The target was an O-methyltransferase domain-containing protein from Actinophytocola, possibly a single domain of it: MKGTEDNLLTEPALDAPRIVSAYDWGALGDVIDVGGGDGTLLIALLNEYPALRGQVLDLPDVAEWARKRIDAAGLADRGGAIAGDFFDELPAGAEGYLLAYVLRNRDDEDARRILRRCAEAAGEDGAVFVIETVAERGAHRDLPALTALVESAGLVVADVHDAGEVAVLELSNR

The starting design was a 68-residue minibinder: MSKEEMAREIGRIALRYPEDVEPESEEEIDEAIGMLVRYFEYRGYSDEVIAAVLSALRALLKEELARR

Folding the sequences together gives this model.
Amino acid sequence: MKGTEDNLLTEPALDAPRIVSAYDWGALGDVIDVGGGDGTLLIALLNEYPALRGQVLDLPDVAEWARKRIDAAGLADRGGAIAGDFFDELPAGAEGYLLAYVLRNRDDEDARRILRRCAEAAGEDGAVFVIETVAERGAHRDLPALTALVESAGLVVADVHDAGEVAVLELSNR
Amino acid sequence: MSKEEMAREIGRIALRYPEDVEPESEEEIDEAIGMLVRYFEYRGYSDEVIAAVLSALRALLKEELARR
């Protein structure tokens, strides 16, 4: 037992409301939330943007967790989950590939590998979105470092959308 | 990210999983913990921090099960 109820379950795992309003996600047709975990962000996006469709991609049992939550939210007609590994080839053909809080604990070598997989899947017509806190503390990358990392993976930062302490980097292939 | 920040994030996420899954046996608890280990390792969290936080969660879930 954790002792205090007030701060035991703070619900800001993602700053979803700010992310949801930082970009017109509804202009994308299909998205894959790469490493999307329990589906919290995708559920928020699908609820805000009725035309959006999307899937969480994560390890098999995590994807099943996300699918359960998406179904319980009443979103099974537009949302789902795919079992996969973001170090491997990703499903092609989505308009957006989202990396929300996936790169923050990864060294540059792993982060570049993940970014390259997303770039390959997106192709010339899709976009990759990196969604990270751009804090100046410790292990987090600031915006210049994150931009340099993205460019080292062969992607171009097309725009940066402000979501408070979180940045949404809109990326494309060169 | 500091170990303290990692532990906080692990705790936040890990506490939601039992509410979503509601394990009904020690075997299901062990399976849930195994999934959470893979989840956090996949995201690059420190193995030391994962073990510390999830050991505490395992104990909590087994205590909760015993009260049913």

The site combined a helical patch of the target (D61, V62, W65, R69) with strand residue D58 and loops bearing G35, G37, D38, L59, D85, F86 and R104. The binder approached it with its first two helices. All structures and effects on binding described here were computed, not measured.

The first substitution was Y42->K, in binder helix 2. The tyrosine had packed against target D58, L59, D85 and F86, hydrogen bonding to D85 and the F86 backbone. Predicted binding was essentially unchanged, and the starting design remained the running best. Lysine lay against target L59, F86 and F87, formed a salt bridge with D85 and kept a backbone hydrogen bond to R106. Its long carbon chain and charged tip probably substituted for the ring and hydroxyl.

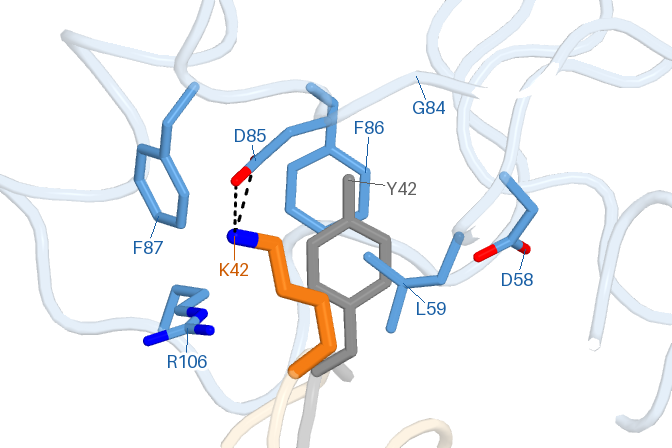
Y42->K beside target L59, D85 and F86, with the old side chain gray, the new one orange and target residues blue. Each close-up shows one of several predicted models, with close polar atoms joined by dashes; only those that persist from model to model count as bonds in the text.

R12->H, in helix 1, replaced an arginine that only grazed target T10. The variant ranked about level with the start and was not kept. Histidine brushed T10 just as lightly, so little was apparently gained or lost.

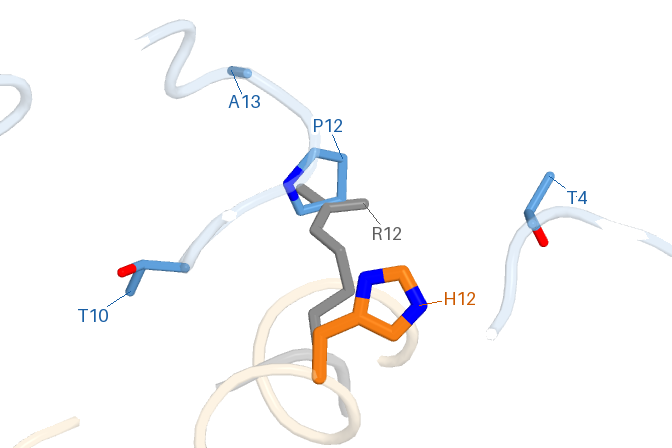
R12->H near target T10 and P12.

Y39->W enlarged a helix 2 ring that rested on target G37, V62 and W65. Predicted affinity was higher, and this became the running best. Tryptophan kept that packing and added a hydrogen bond to target D58. Binder Y42 and R43 gave up their D58 contacts, while R43 gained a hydrogen bond to the target Y101 backbone. The indole probably suited this spot by offering both a broad nonpolar face and an NH for the nearby carboxylate.

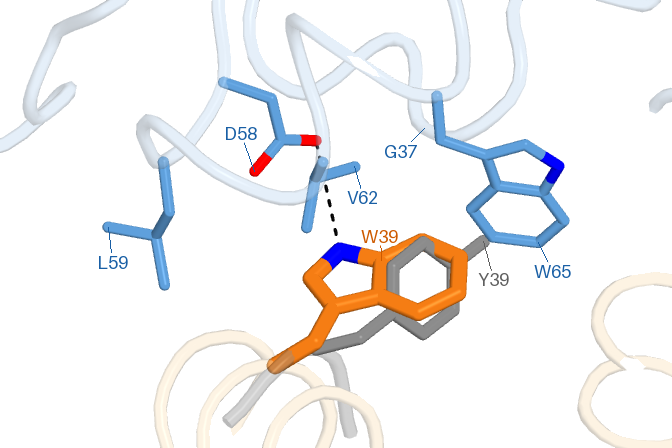
Y39->W among target G37, D58, V62 and W65.

R12->K + Y42->R changed an arginine now resting on target L8 and the tyrosine bonded to target D85 and F86. The pair ranked far worse and was dropped. No reliable pose emerged, so there were no new contacts to interpret. Although lysine had been tolerated at 42 in the starting design, the loss could not be assigned to either substitution alone.

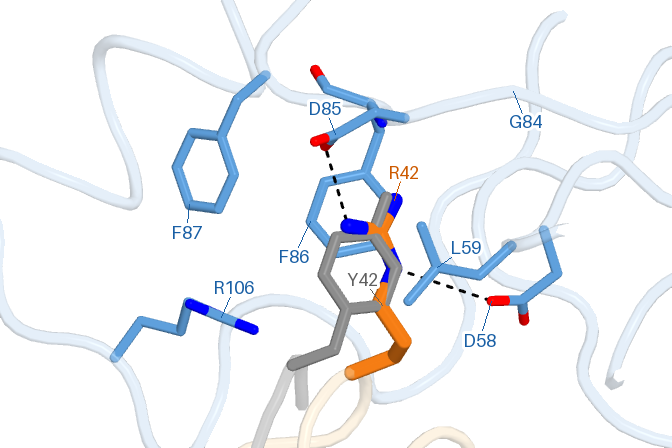
Y42->R with target L59, D85, F86 and R106.

R16->E reversed the charge of a helix 1 residue that formed a salt bridge with target D38. Predicted binding was much weaker, and arginine stayed. Glutamate scarcely reached target D38 and W65, and the binder shifted, losing the contacts of its M1 and E9 with target R104 and of its Y17 with W65. Loss of the salt bridge, probably compounded by repulsion between carboxylates, seemed to have unsettled helix 1.

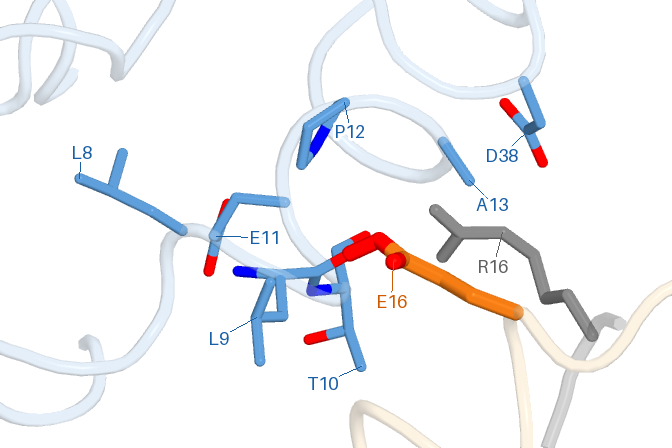
R16->E near target E11 and D38.

R12->E + Y42->F altered the arginine on target L8 and removed the tyrosine hydroxyl near target D85. This variant ranked worse and was set aside. Glutamate made only a glancing contact with target P12. Phenylalanine packed well but lacked the hydrogen bonds to D85 and the F86 backbone. That loss was a plausible cause, though the charge reversal at 12 could also have contributed.

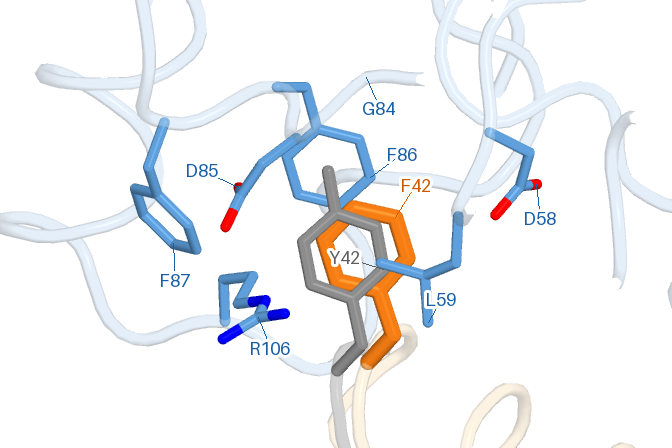
Y42->F against target D58, L59, D85 and F86.

R12->H + E24->Q again replaced the arginine on target L8, together with a loop glutamate that had no lasting target contact. The combination ranked better and became the running best. Histidine packed on target L9, while glutamine made no steady contact. Removing a negative charge might have helped near an acidic target, but E24->Q was never tested alone, and R12->H had been neutral in the starting design. Neither could claim the gain.

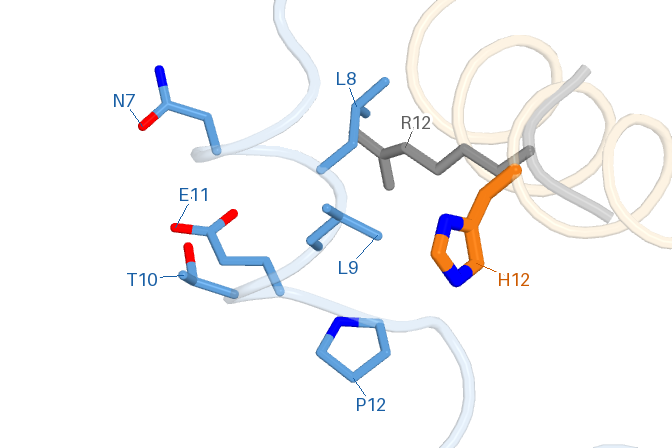
R12->H alongside target L8, L9 and E11.

G11->A added a methyl group at a helix 1 position with no regular target contact. Predicted affinity hardly moved, so glycine was retained. Alanine likewise stayed clear of the target. Binder H12 gained a hydrogen bond to target E11 and binder D20 packed on target R69, while binder M1 left target R104. These changes may have offset one another.

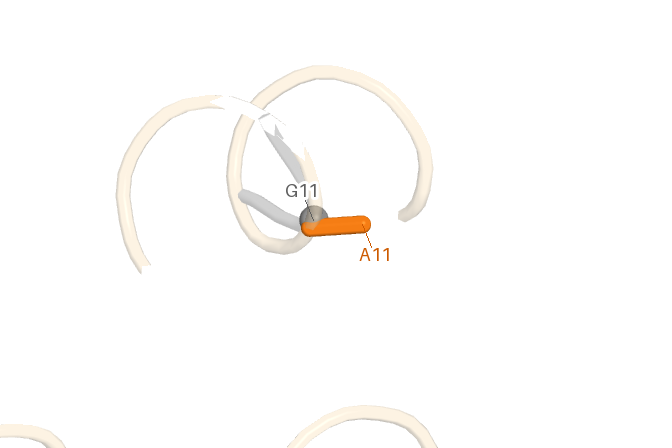
G11->A, with no target residue close enough to draw.

V49->P changed a helix 3 residue that lay outside the interface. The variant ranked far below the running best and was discarded. Proline made no steady target contact either, but binder W39 lost its packing on target W65, while binder M35 gained contact with V62 and W65. Proline lacks the backbone NH used in helical hydrogen bonding, so it may have disturbed the fold supporting helix 2.

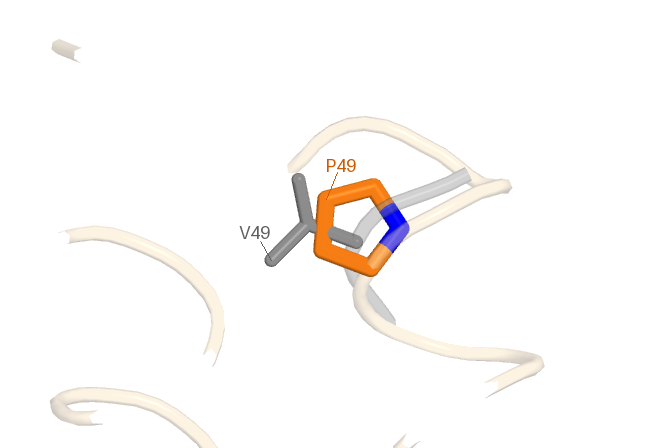
V49->P, with no target residue near enough to show.

D20->L replaced a helix 1 aspartate that packed on and hydrogen bonded to target W65 and formed a salt bridge with target R69. Predicted binding became far weaker, and the substitution was rejected. The complex could not be modelled with confidence. Leucine is similar in shape but can make neither polar interaction, suggesting that this position needed more than packing.

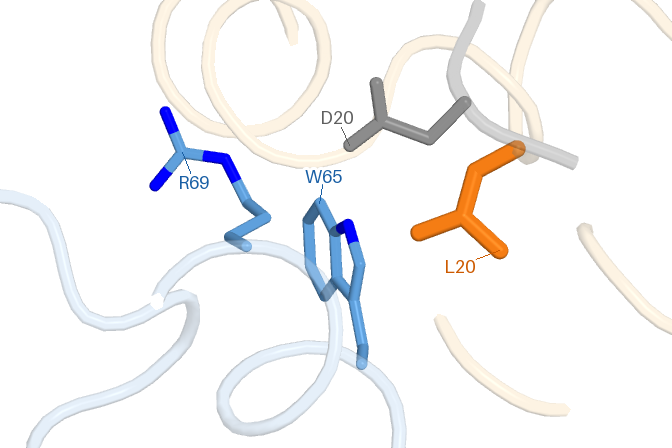
D20->L, with the variant laid onto the earlier design's pose beside target W65 and R69.

M1->T + R38->L changed the binder's terminal methionine, which lay on target R104, and a helix 2 arginine paired with target D61. Predicted affinity was much lower, leaving the running best in place. No dependable pose was found. Leucine could not have kept the salt bridge, and threonine has less reach than methionine, but their effects were not separated.

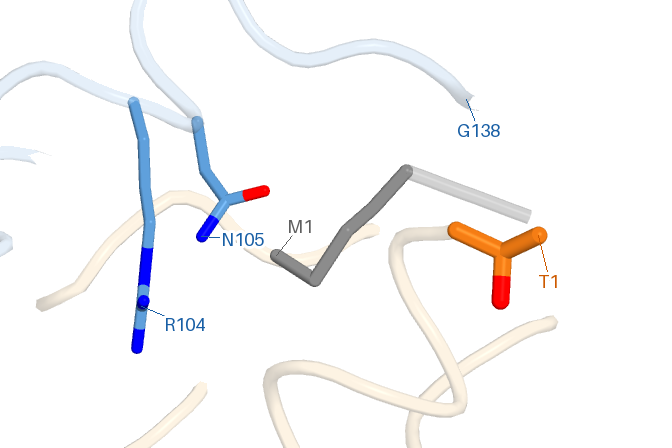
M1->T near target R104, N105 and G138.

R16->P removed the arginine that paired with target D38 and also leaned on W65. It ranked worse and was not carried forward. Proline kept contact with W65, but the pose moved: binder H12 left target L9 for Y101 and T133, and binder M1 and Y17 lost their packing. As with glutamate, the missing salt bridge offered a likely explanation, here perhaps joined by strain in the helix.

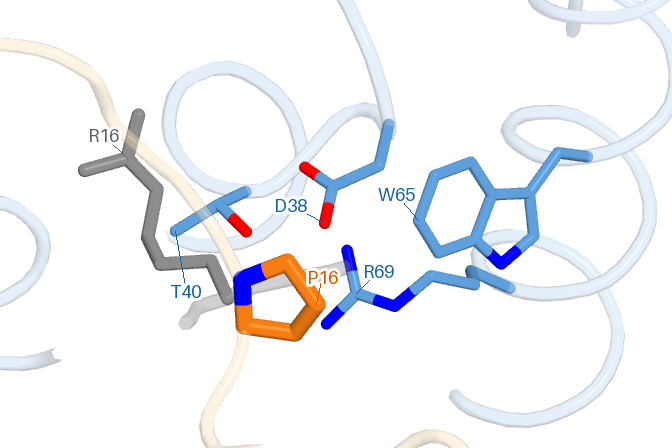
R16->P near target D38 and W65, with the old binder laid onto the new pose.

P18->L exchanged a helix 1 proline that had no persistent target contact. Predicted binding was stronger, making this the running best. Leucine also stayed off the target, yet binder M35 gained packing on target V62 and binder R43 on target F86. The effect was presumably indirect, with a more helix-friendly residue letting the binder settle against the site.

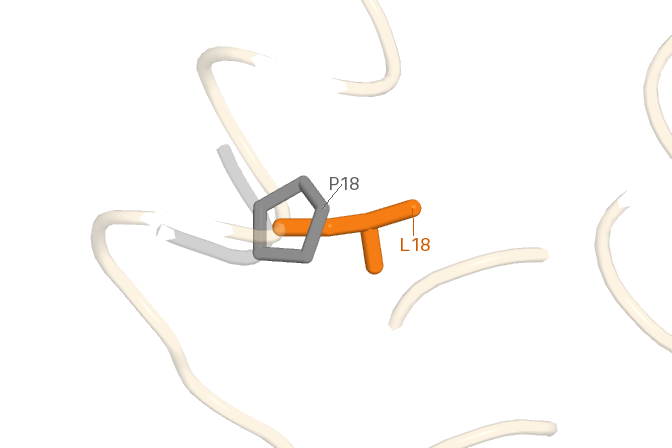
P18->L, with no target residue within drawing range.

E9->I replaced a helix 1 glutamate that packed on target P12 and formed a salt bridge with target R104. The ranking was much the same, and glutamate was kept. Isoleucine packed on target L9 instead, so a nonpolar contact may have compensated for the lost charge pair.

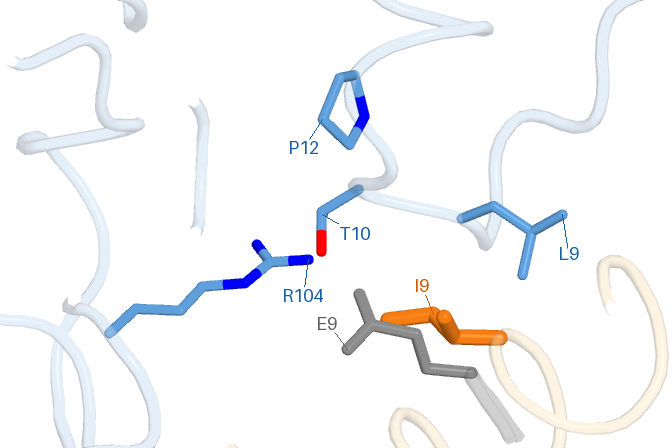
E9->I among target L9, P12 and R104.

E5->A + D20->E shortened a helix 1 residue that skimmed target R137 and lengthened the aspartate hydrogen bonded to target W65. Predicted affinity was lower, and the pair was not adopted. Alanine had no steady contact, and glutamate packed on target L8 and W65 without the hydrogen bond. Binder R16 also lost its salt bridge with target D38, and binder W39 its packing on G37 and W65. Together with the leucine result, this hinted that both length and polarity mattered at 20, although E5->A could have played a part.

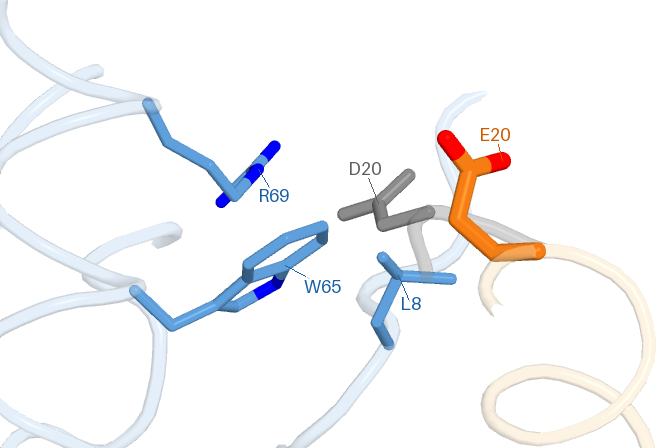
D20->E beside target L8, W65 and R69.

The best design overall carried R12->H + P18->L + E24->Q + Y39->W. It ranked far better than the start, and its interface was predicted with confidence: MSKEEMAREIGHIALRYLEDVEPQSEEEIDEAIGMLVRWFEYRGYSDEVIAAVLSALRALLKEELARR

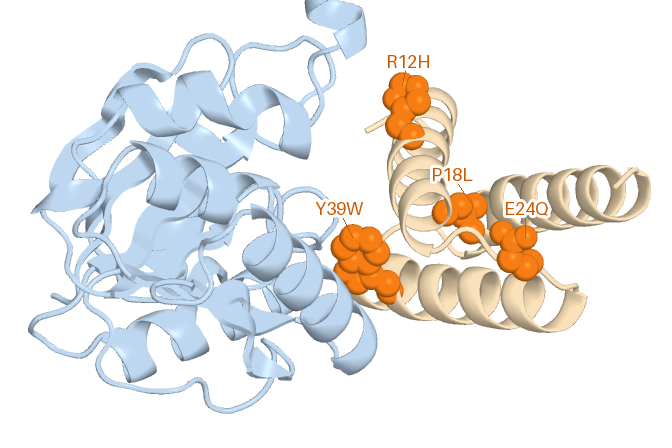
The final complex, with the target pale blue, the binder pale orange and side chains differing from the start as orange spheres.

Against this target, the predictions favored a binder that covered the nonpolar patch around V62 and W65 while supplying partners for the surrounding aspartates. On helix 2, that meant tryptophan at 39, packing on target G37, V62 and W65 and hydrogen bonding to D58. Position 42 suited a side chain that could both pack near target L59 and F86 and engage D85, as tyrosine or lysine did. Binder M35 added packing and R43 bonded to the target backbone, though neither was varied.

On helix 1, the predictions favored arginine at 16, paired with target D38 and finally E11 as well, and a short polar aspartate at 20, which joined binder Y17 at target W65. Position 9 accepted either a charged or a nonpolar residue, and histidine was acceptable at 12. Away from the interface, leucine was preferred to proline at 18. The changes to avoid were an acid at 16, leucine at 20 and proline at 16 or 49. Arginine or phenylalanine at 42, glutamate at 20 and leucine at 38 deserved caution, although each had fared poorly only alongside another substitution.